The starting design is a 120-residue nanobody directed at a tetratrico peptide repeat group 5 domain-containing protein from Cytobacillus.

Target sequence, possibly one domain of the protein: MQDEIMEALRLRKQGEWLLSNQLFLKMLESFPDDANLLYQSAWSYDLLGEERKAVPLYEKAIQKGLKEDLEGAYIGLGSTLRTLGEYEKSKAVLEEGFHQFPHNGALVTFLAMTLYNLGEHELAMNHLLRLLANTSRDESITAYQEAIHFYREQLNKTWE

Starting design: EVQLVESGGGVVQPGGSLRLSCAASGFTISNVLMYWYRQAAGIERELIARITVSGSTSYVDSVKGRFTISRDNSENTMYLQMNSLRAEDTGLYYCAKGGRSPHRYIDTIWGQGTLVTVSS

Structure prediction before any mutation:
């Protein structure tokens, strides 16, 4: 099985995404509850643009206790659900991922995109401005870090 | 070595049609997700169409109903049929392998582009 996983990953890197997907699915027939195989199969469907097939495999991988690259599984599932228009499900997944991995800037970035789709624009901006203020290496941004934090929670407030 | 070569661009009047081609080598076009992008002068590249391995297609709103993406697996070639062309469709058109997946391990491979000019 380890040699077969390496071959499927080699095919993925080489751009033979259908062949890679087929190899992961074959392994999954033998090990249907293996969390990593479920995750890799879901990822392979994403690469093929088969979002509806990817979703249940991502979900099962997480349910079965995926450990390696769990952050990637939350991002993958959340983004795939968003592209399918399943915005509330995407939000729930990305919030769970962000709770477990609060320092992963990609998770909160994809969460903000989903919040935008749900019309929760103020919260989406809050998340992105917090991330920007906390992670930017641009000194012109960091010079205003405290102001950004002050305004991100009260964007709609006017001052007289 | 993976290569993409676009062709079929040219000058056309508003309301006209063009068919762009994207010849692929070094990989099997039907095994991967493929895209068309365009770039107007001074603007970032814009995704305009996608075709999946299963043959499902999707388009941005500005080209829906006017543009059709397709492929010929025997020629390892993707096409973009562009109808009802408008001045704002003027730009450099690229085909691409890979791209918009959220997974960090995907590299986008681009062709050199083919120029489409829509002018009276």
């Amino acid at each position: 099985m380890q040699d077969e996983i390496m071959e499927a990953l080699r095919l993925r890197k080489q751009g033979e995404w259908l062949l890679s997907n087929q190899l992961f699915l074959k392994m999954l027939e033998s090990f249907p509850d293996d969390a990593n195989l479920l995750y890799q199969s879901a990822w392979s469907y994403d690469l093929l643009g088969e979002e509806r097939k990817a979703v249940p495999l991502y979900e099962k991988a997480i349910q079965k206790g995926l450990k390696e690259d769990l952050e990637g599984a939350y991002i993958g599932l959340g983004s795939t659900l968003r592209t399918l228009g399943e915005y509330e499900k995407s939000k729930a997944v990305l919030e769970e991922g962000f709770h477990q991995f609060p320092h992963n800037g990609a998770l909160v970035t994809f969460l903000a995109m989903t919040l935008y789709n749900l019309g929760e624009h103020e919260l989406a901006m809050n998340h992105l401005l917090r991330l920007l203020a906390n992670t930017s290496r641009d000194e012109s941004i960091t010079a205003y870090q405290e102001a950004i934090h002050f305004y991100r929670e009260q964007l709609n407030k006017t001052w007289e | 070595e993976v290569q993409l070569v676009e062709s079929g661009g040219g000058v056309v009047q508003p309301g006209g049609s063009l068919r762009l081609s994207c010849a692929a080598s070094g990989f099997t076009i039907s095994n991967v997700l493929m895209y068309w992008y365009r770039q107007a002068a001074g603007i970032e590249r814009e995704l305009i169409a996608r075709i999946t391995v299963s043959g499902s297609t999707s388009y941005v709103d500005s080209v829906k109903g006017r543009f059709t993406i397709s492929r010929d697996n025997s020629e390892n070639t993707m096409y973009l049929q562009m109808n009802s062309l408008r001045a704002e469709d003027t730009g450099l058109y690229y085909c691409a392998k890979g791209g918009r997946s959220p997974h960090r391990y995907i590299d986008t491979i681009w062709g050199q582009g083919t120029l489409v000019t829509v002018s009276s």

Residues are numbered sequentially along each chain, not by an antibody scheme. All structures and outcomes are computed, and none has been confirmed by experiment.

All three binding loops meet a largely helical surface. In CDR1, N31 hydrogen-bonds to target E16 and the L18 backbone, while V32 and L33 rest against target W17 and G49. In CDR2, R50 forms a salt bridge with target E51, V53 lies against target L18 and L48, and S54 hydrogen-bonds to target E50. CDR3 reaches across target W17, Y39, W43, L47, Y58, D69, S79 and F110. Each round modifies the template, meaning the best design so far.

## Round 1

The predicted effect of F27H, S54R and Y105F together is unfavorable for binding. In the template, F27 grazes target E16, S54 bonds to target E50, and Y105 leans on target W43. The variant cannot be placed reliably, and no single substitution can be blamed.

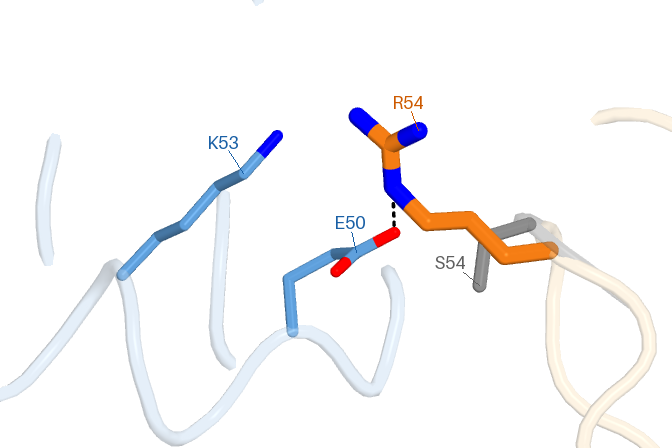
S54R beside target E50 and K53, with the old side chain gray, the new one orange and target residues blue. In every panel, a dashed line is a polar contact in that particular model; the discussion ignores those that don't recur across predictions.

## Round 2

G99S, R104P and Y105D give a computed improvement and are carried forward. S99 settles against target W17 and L47, where glycine made no lasting contact. P104 gives up the salt bridge to target D69 and only brushes target W43, from which D105 disengages. Elsewhere, binder S101 and H103 gain packing with target D46 and Y58, and binder S54 loses its hydrogen bond. Replacing glycine and adding proline may restrain the loop in a useful shape, although the individual contributions are unresolved.

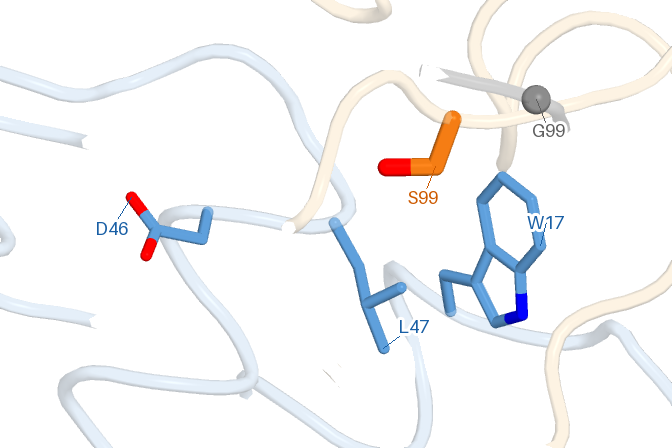
G99S with target W17, D46 and L47.

## Round 3

With S99A, the binder is predicted to bind about as strongly as the template, which keeps its serine. Alanine loses steady contact with target W17 and L47, and binder R100 loses a salt bridge to target E51. Meanwhile, binder S54 regains target E50 and binder P102 shifts from target I75 to G76, which may offset the losses.

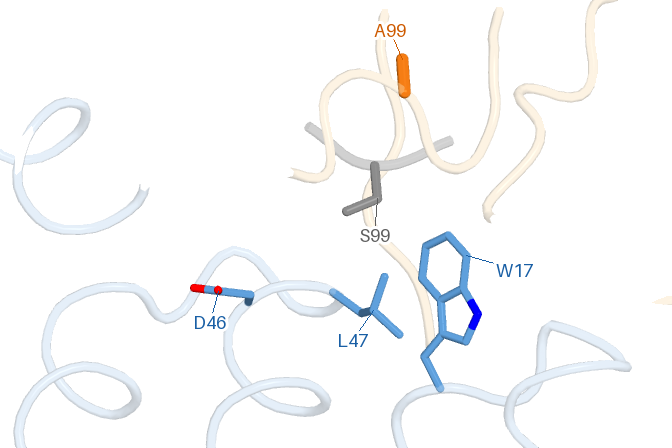
S99A with target W17, D46 and L47.

## Round 4

N31R appears to impair modelled binding and is dropped. The template's asparagine hydrogen-bonds to target E16 and meets target L18 through both packing and a backbone bond. Arginine might be expected to suit the nearby glutamate, but the variant has no dependable placement, perhaps because a long side chain disturbs this close approach.

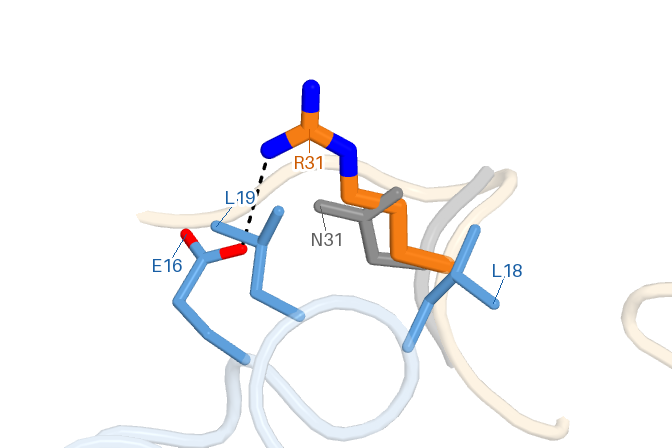
N31R with target E16, L18 and L19.

## Round 5

After N31D, P104E and I106V, the binder is expected to hold the target far more loosely than the template does. The substitutions put a negative charge near target E16, remove the proline beside target W43, and shorten the side chain lying on target W17 and L47. No trustworthy complex emerges, so the cause remains open.

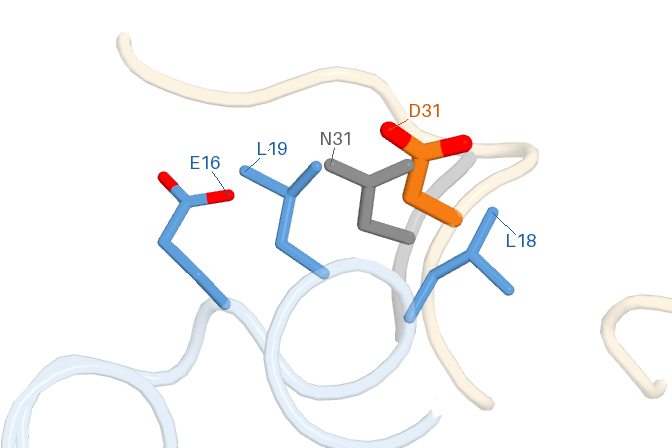
N31D with target E16, L18 and L19.

## Round 6

N31V probably makes a worse binder, according to the prediction, and is set aside. Valine cannot reproduce asparagine's hydrogen bond to target E16, and its branching could hinder backbone pairing with target L18. This is only an inference, since the variant's position on the target is uncertain.

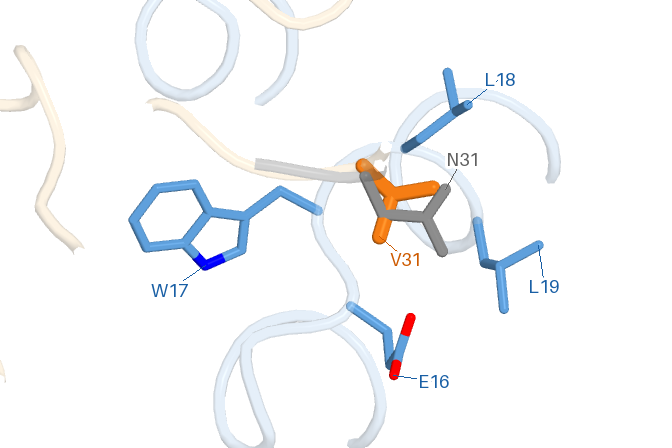
N31V laid onto the earlier design's pose, with target E16, W17, L18 and L19.

## Round 7

The computed effect of N31D with I106A is roughly neutral, and the template stands. D31 stays against target L18 despite the like charge of target E16, while A106 only skims target W17 and L47. Binder S99 gains hydrogen bonds to the target backbone at D46 and L47, though binder V53 and H103 each lose some packing. Because D31 and a smaller residue 106 are tolerated here, P104E becomes a plausible, unproven cause of the loss in round 5.

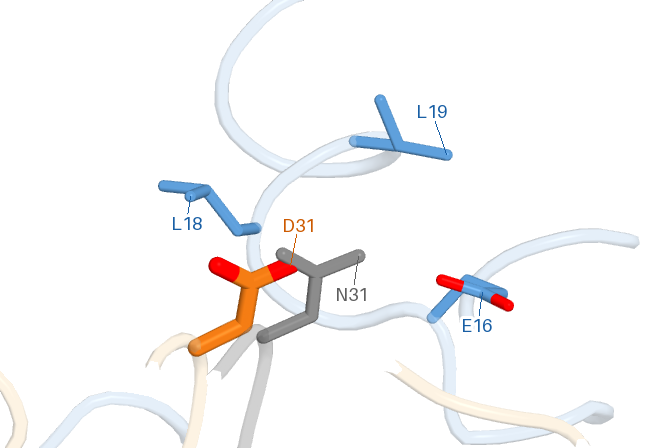
N31D with target E16, L18 and L19.

## Round 8

V53L brings essentially no predicted change from the template and is not retained. Leucine covers target L18 and L48 as valine does, suggesting that this hydrophobic patch accepts either size. New contacts from binder R100 to target T83 and binder I106 to target R12 bring no evident benefit.

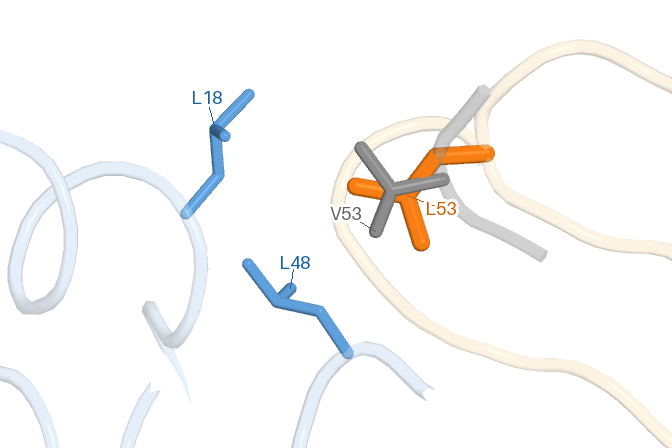
V53L with target L18 and L48.

## Round 9

The S99R variant is predicted to bind more weakly than the template. Serine fits against target W17 and L47, whereas arginine leaves the complex poorly defined. Since alanine is tolerated, the position seems to suit a small, uncharged residue.

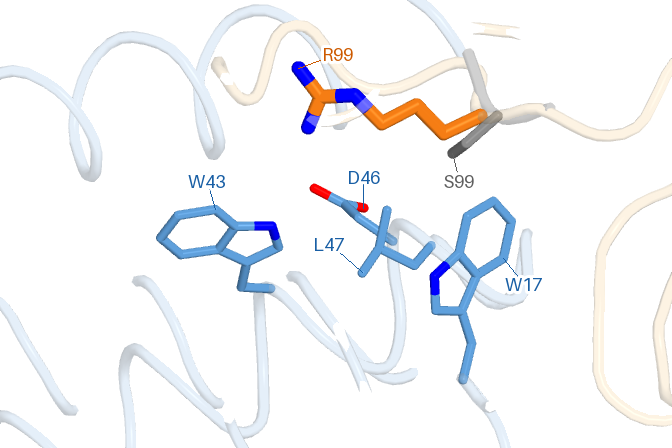
S99R with target W17, W43, D46 and L47.

## Round 10

R100F appears to have little effect on modelled binding, so arginine stays. The salt bridge to target E51 disappears, and phenylalanine finds no stable partner. Binder H103 trades packing against target Y39 for a hydrogen bond to target D46. Either the salt bridge contributes little or this rearrangement compensates.

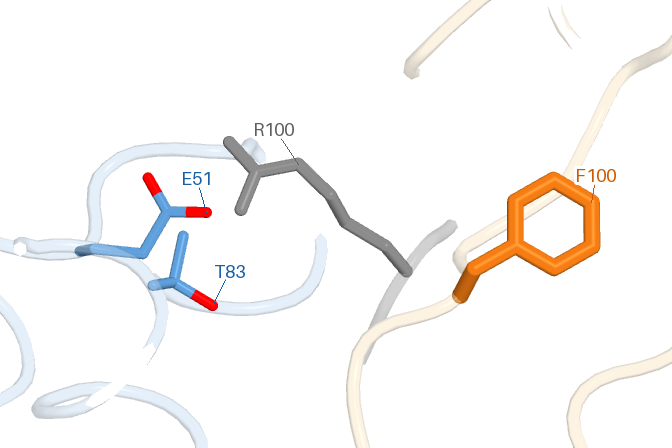
R100F with target E51 and T83.

## Round 11

After H103Y and I106P, the predicted grip on the target is far looser, and both are discarded. In the template, H103 nestles among target Y39, W43 and Y58, hydrogen-bonding to the last, while I106 covers target W17 and L47. Tyrosine could crowd the aromatic site, or proline could distort the loop, but no reliable structure distinguishes these possibilities.

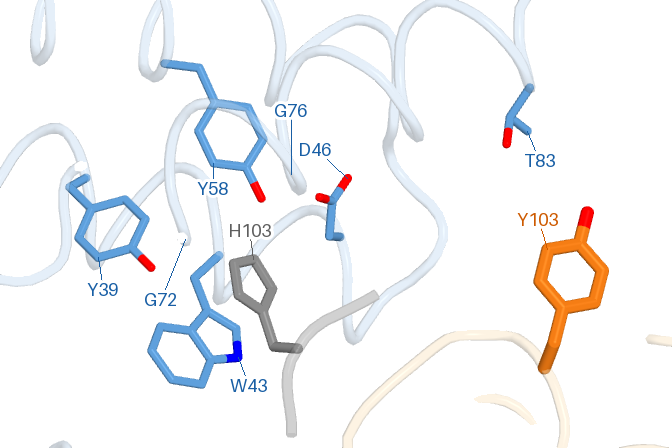
H103Y laid onto the earlier design's pose, with target residues including Y39, W43, D46 and Y58.

## Round 12

T52N is computed to be a probable improvement and enters the template. Threonine only grazes target L48, whereas asparagine lies against target G49 and hydrogen-bonds to its backbone. Neighboring binder residues R50, V53 and S54 gain hydrogen bonds to the target's G49 backbone, L48 backbone and E50, respectively, although binder N31 loses its bond to target E16. Glycine leaves the target's backbone accessible, and asparagine may exploit this to seat CDR2 more closely.

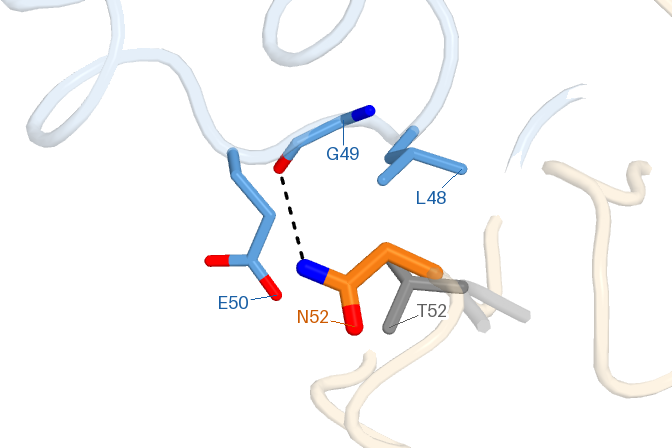
T52N with target L48, G49 and E50.

## Round 13

With D107E, the binder is expected to bind about as strongly as the template, which is unchanged. Neither acidic side chain engages the target consistently, as fits a neutral result. Binder S54 adds a backbone hydrogen bond to target E50 and binder R100 reaches target T83, without apparent advantage.

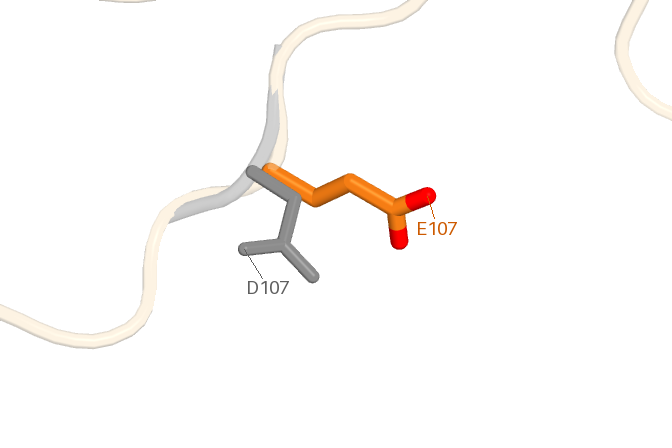
D107E, with no target residue close enough to be drawn.

## Round 14

V53K appears to impair predicted binding severely and is rejected. Valine sits against target L18 and L48 and pairs with the latter's backbone, while the lysine variant finds no convincing placement. Given that leucine is tolerated, the likely difficulty is a charge on a hydrophobic patch.

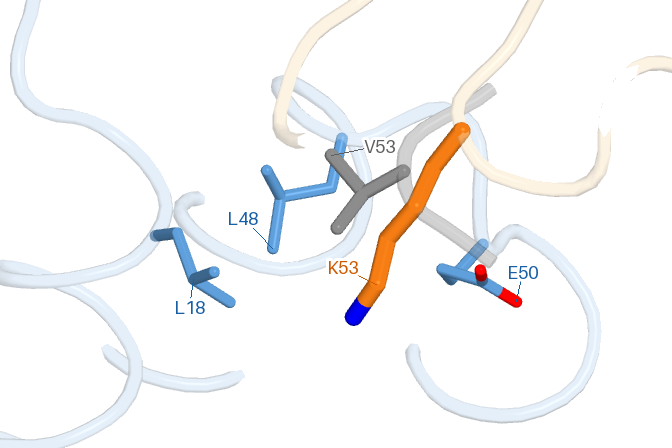
V53K with target L18, L48 and E50.

## Round 15

After S54N, the modelled hold on the target is far looser, so serine stays. Asparagine loses the hydrogen bond to target E50, binder R50 loses its links to target G49 and E51, and binder N52 no longer packs against target G49. The design in round 2 improves despite losing the serine's bond, so the wider disturbance of CDR2 by a larger side chain is the likelier explanation.

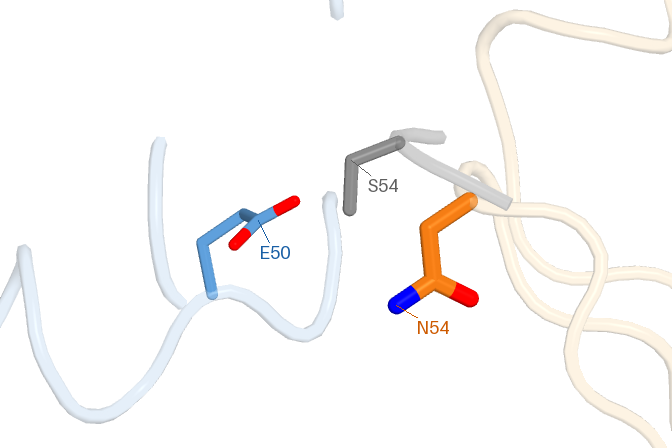
S54N with target E50.

## Round 16

R100H is a predicted improvement on the template and is carried forward. Histidine replaces the salt bridge to target E51 with a hydrogen bond. As phenylalanine is neutral here, the benefit may come from combining a more compact side chain with a polar group, though the contacts alone do not establish why.

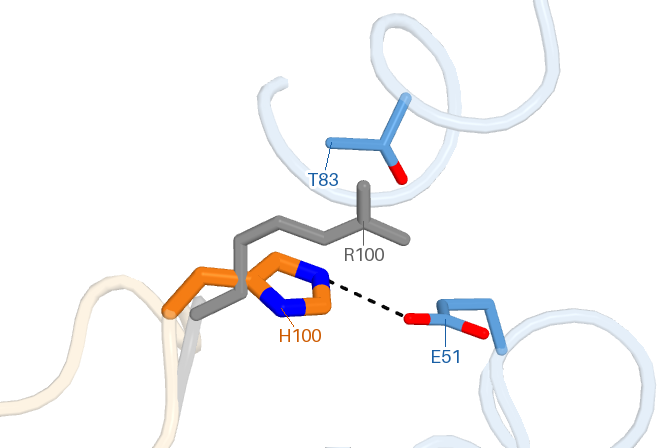
R100H with target E51 and T83.

## Round 17

S101N with P102G probably gives a better binder, by computation, and both are kept. N101 preserves the packing against target D46. G102 exchanges proline's packing with target I75, S79 and F110 for a backbone hydrogen bond to S79. Binder K97 now meets target W17 and bonds to the target G15 backbone, while binder H100 loses its bond to target E51 and binder I106 leaves target L47. Added flexibility may let CDR3 resettle, but neither substitution is tested alone.

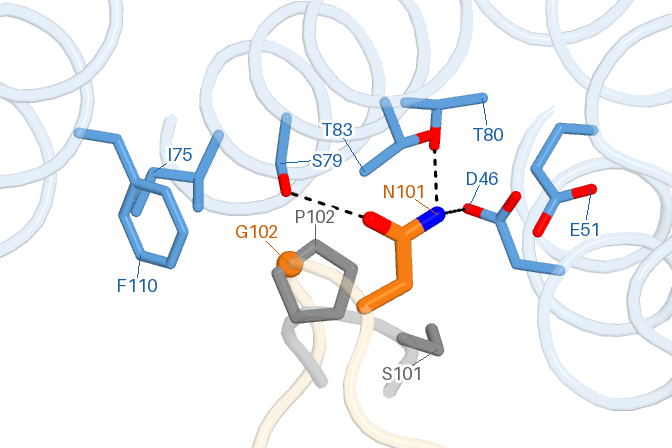
P102G and S101N with target residues including D46, I75, S79 and F110.

## The resulting design

The round 17 design is the best overall, carrying T52N, G99S, R100H, S101N, P102G, R104P and Y105D. It is predicted to bind far better than the starting design, and its interface is modelled with confidence.

Final design: EVQLVESGGGVVQPGGSLRLSCAASGFTISNVLMYWYRQAAGIERELIARINVSGSTSYVDSVKGRFTISRDNSENTMYLQMNSLRAEDTGLYYCAKGSHNGHPDIDTIWGQGTLVTVSS

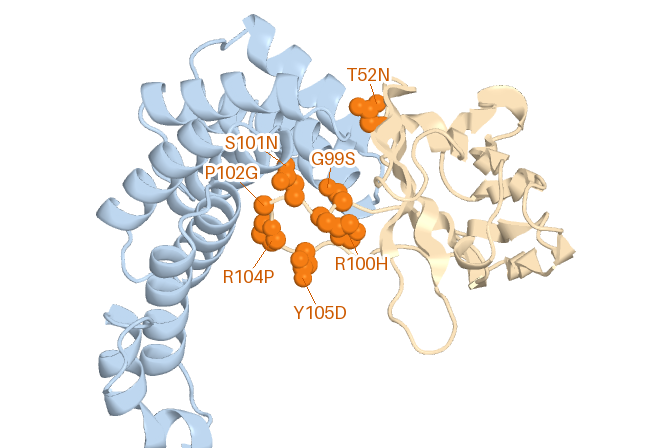
The whole final complex, with the target pale blue, the binder pale orange and side chains that differ from the start as orange spheres.

The predictions favor a CDR2 fitted closely to target residues L48 to E51. On the binder, this means a positive R50 opposite target E51, asparagine at 52 to bond with the target G49 backbone, valine or leucine at 53 over target L18 and L48, and a small, polar serine at 54 beside target E50. In CDR1, they favor asparagine at 31 against target L18, with aspartate tolerated in one combination, while V32 lies on target W17.

In CDR3, they favor a small residue at 99 near target W17 and L47, and histidine at 100. The binder's N101 and G102, facing target D46 and S79, are supported only as a pair, and its P104 and D105 only alongside S99. Binder H103 and P104 cover target W43, while binder K97 and I106 meet target W17.

The predictions argue against arginine or valine at binder position 31, lysine at 53, asparagine at 54 and arginine at 99. H103Y, P104E and I106P also warrant caution, although their losses are seen only in combinations.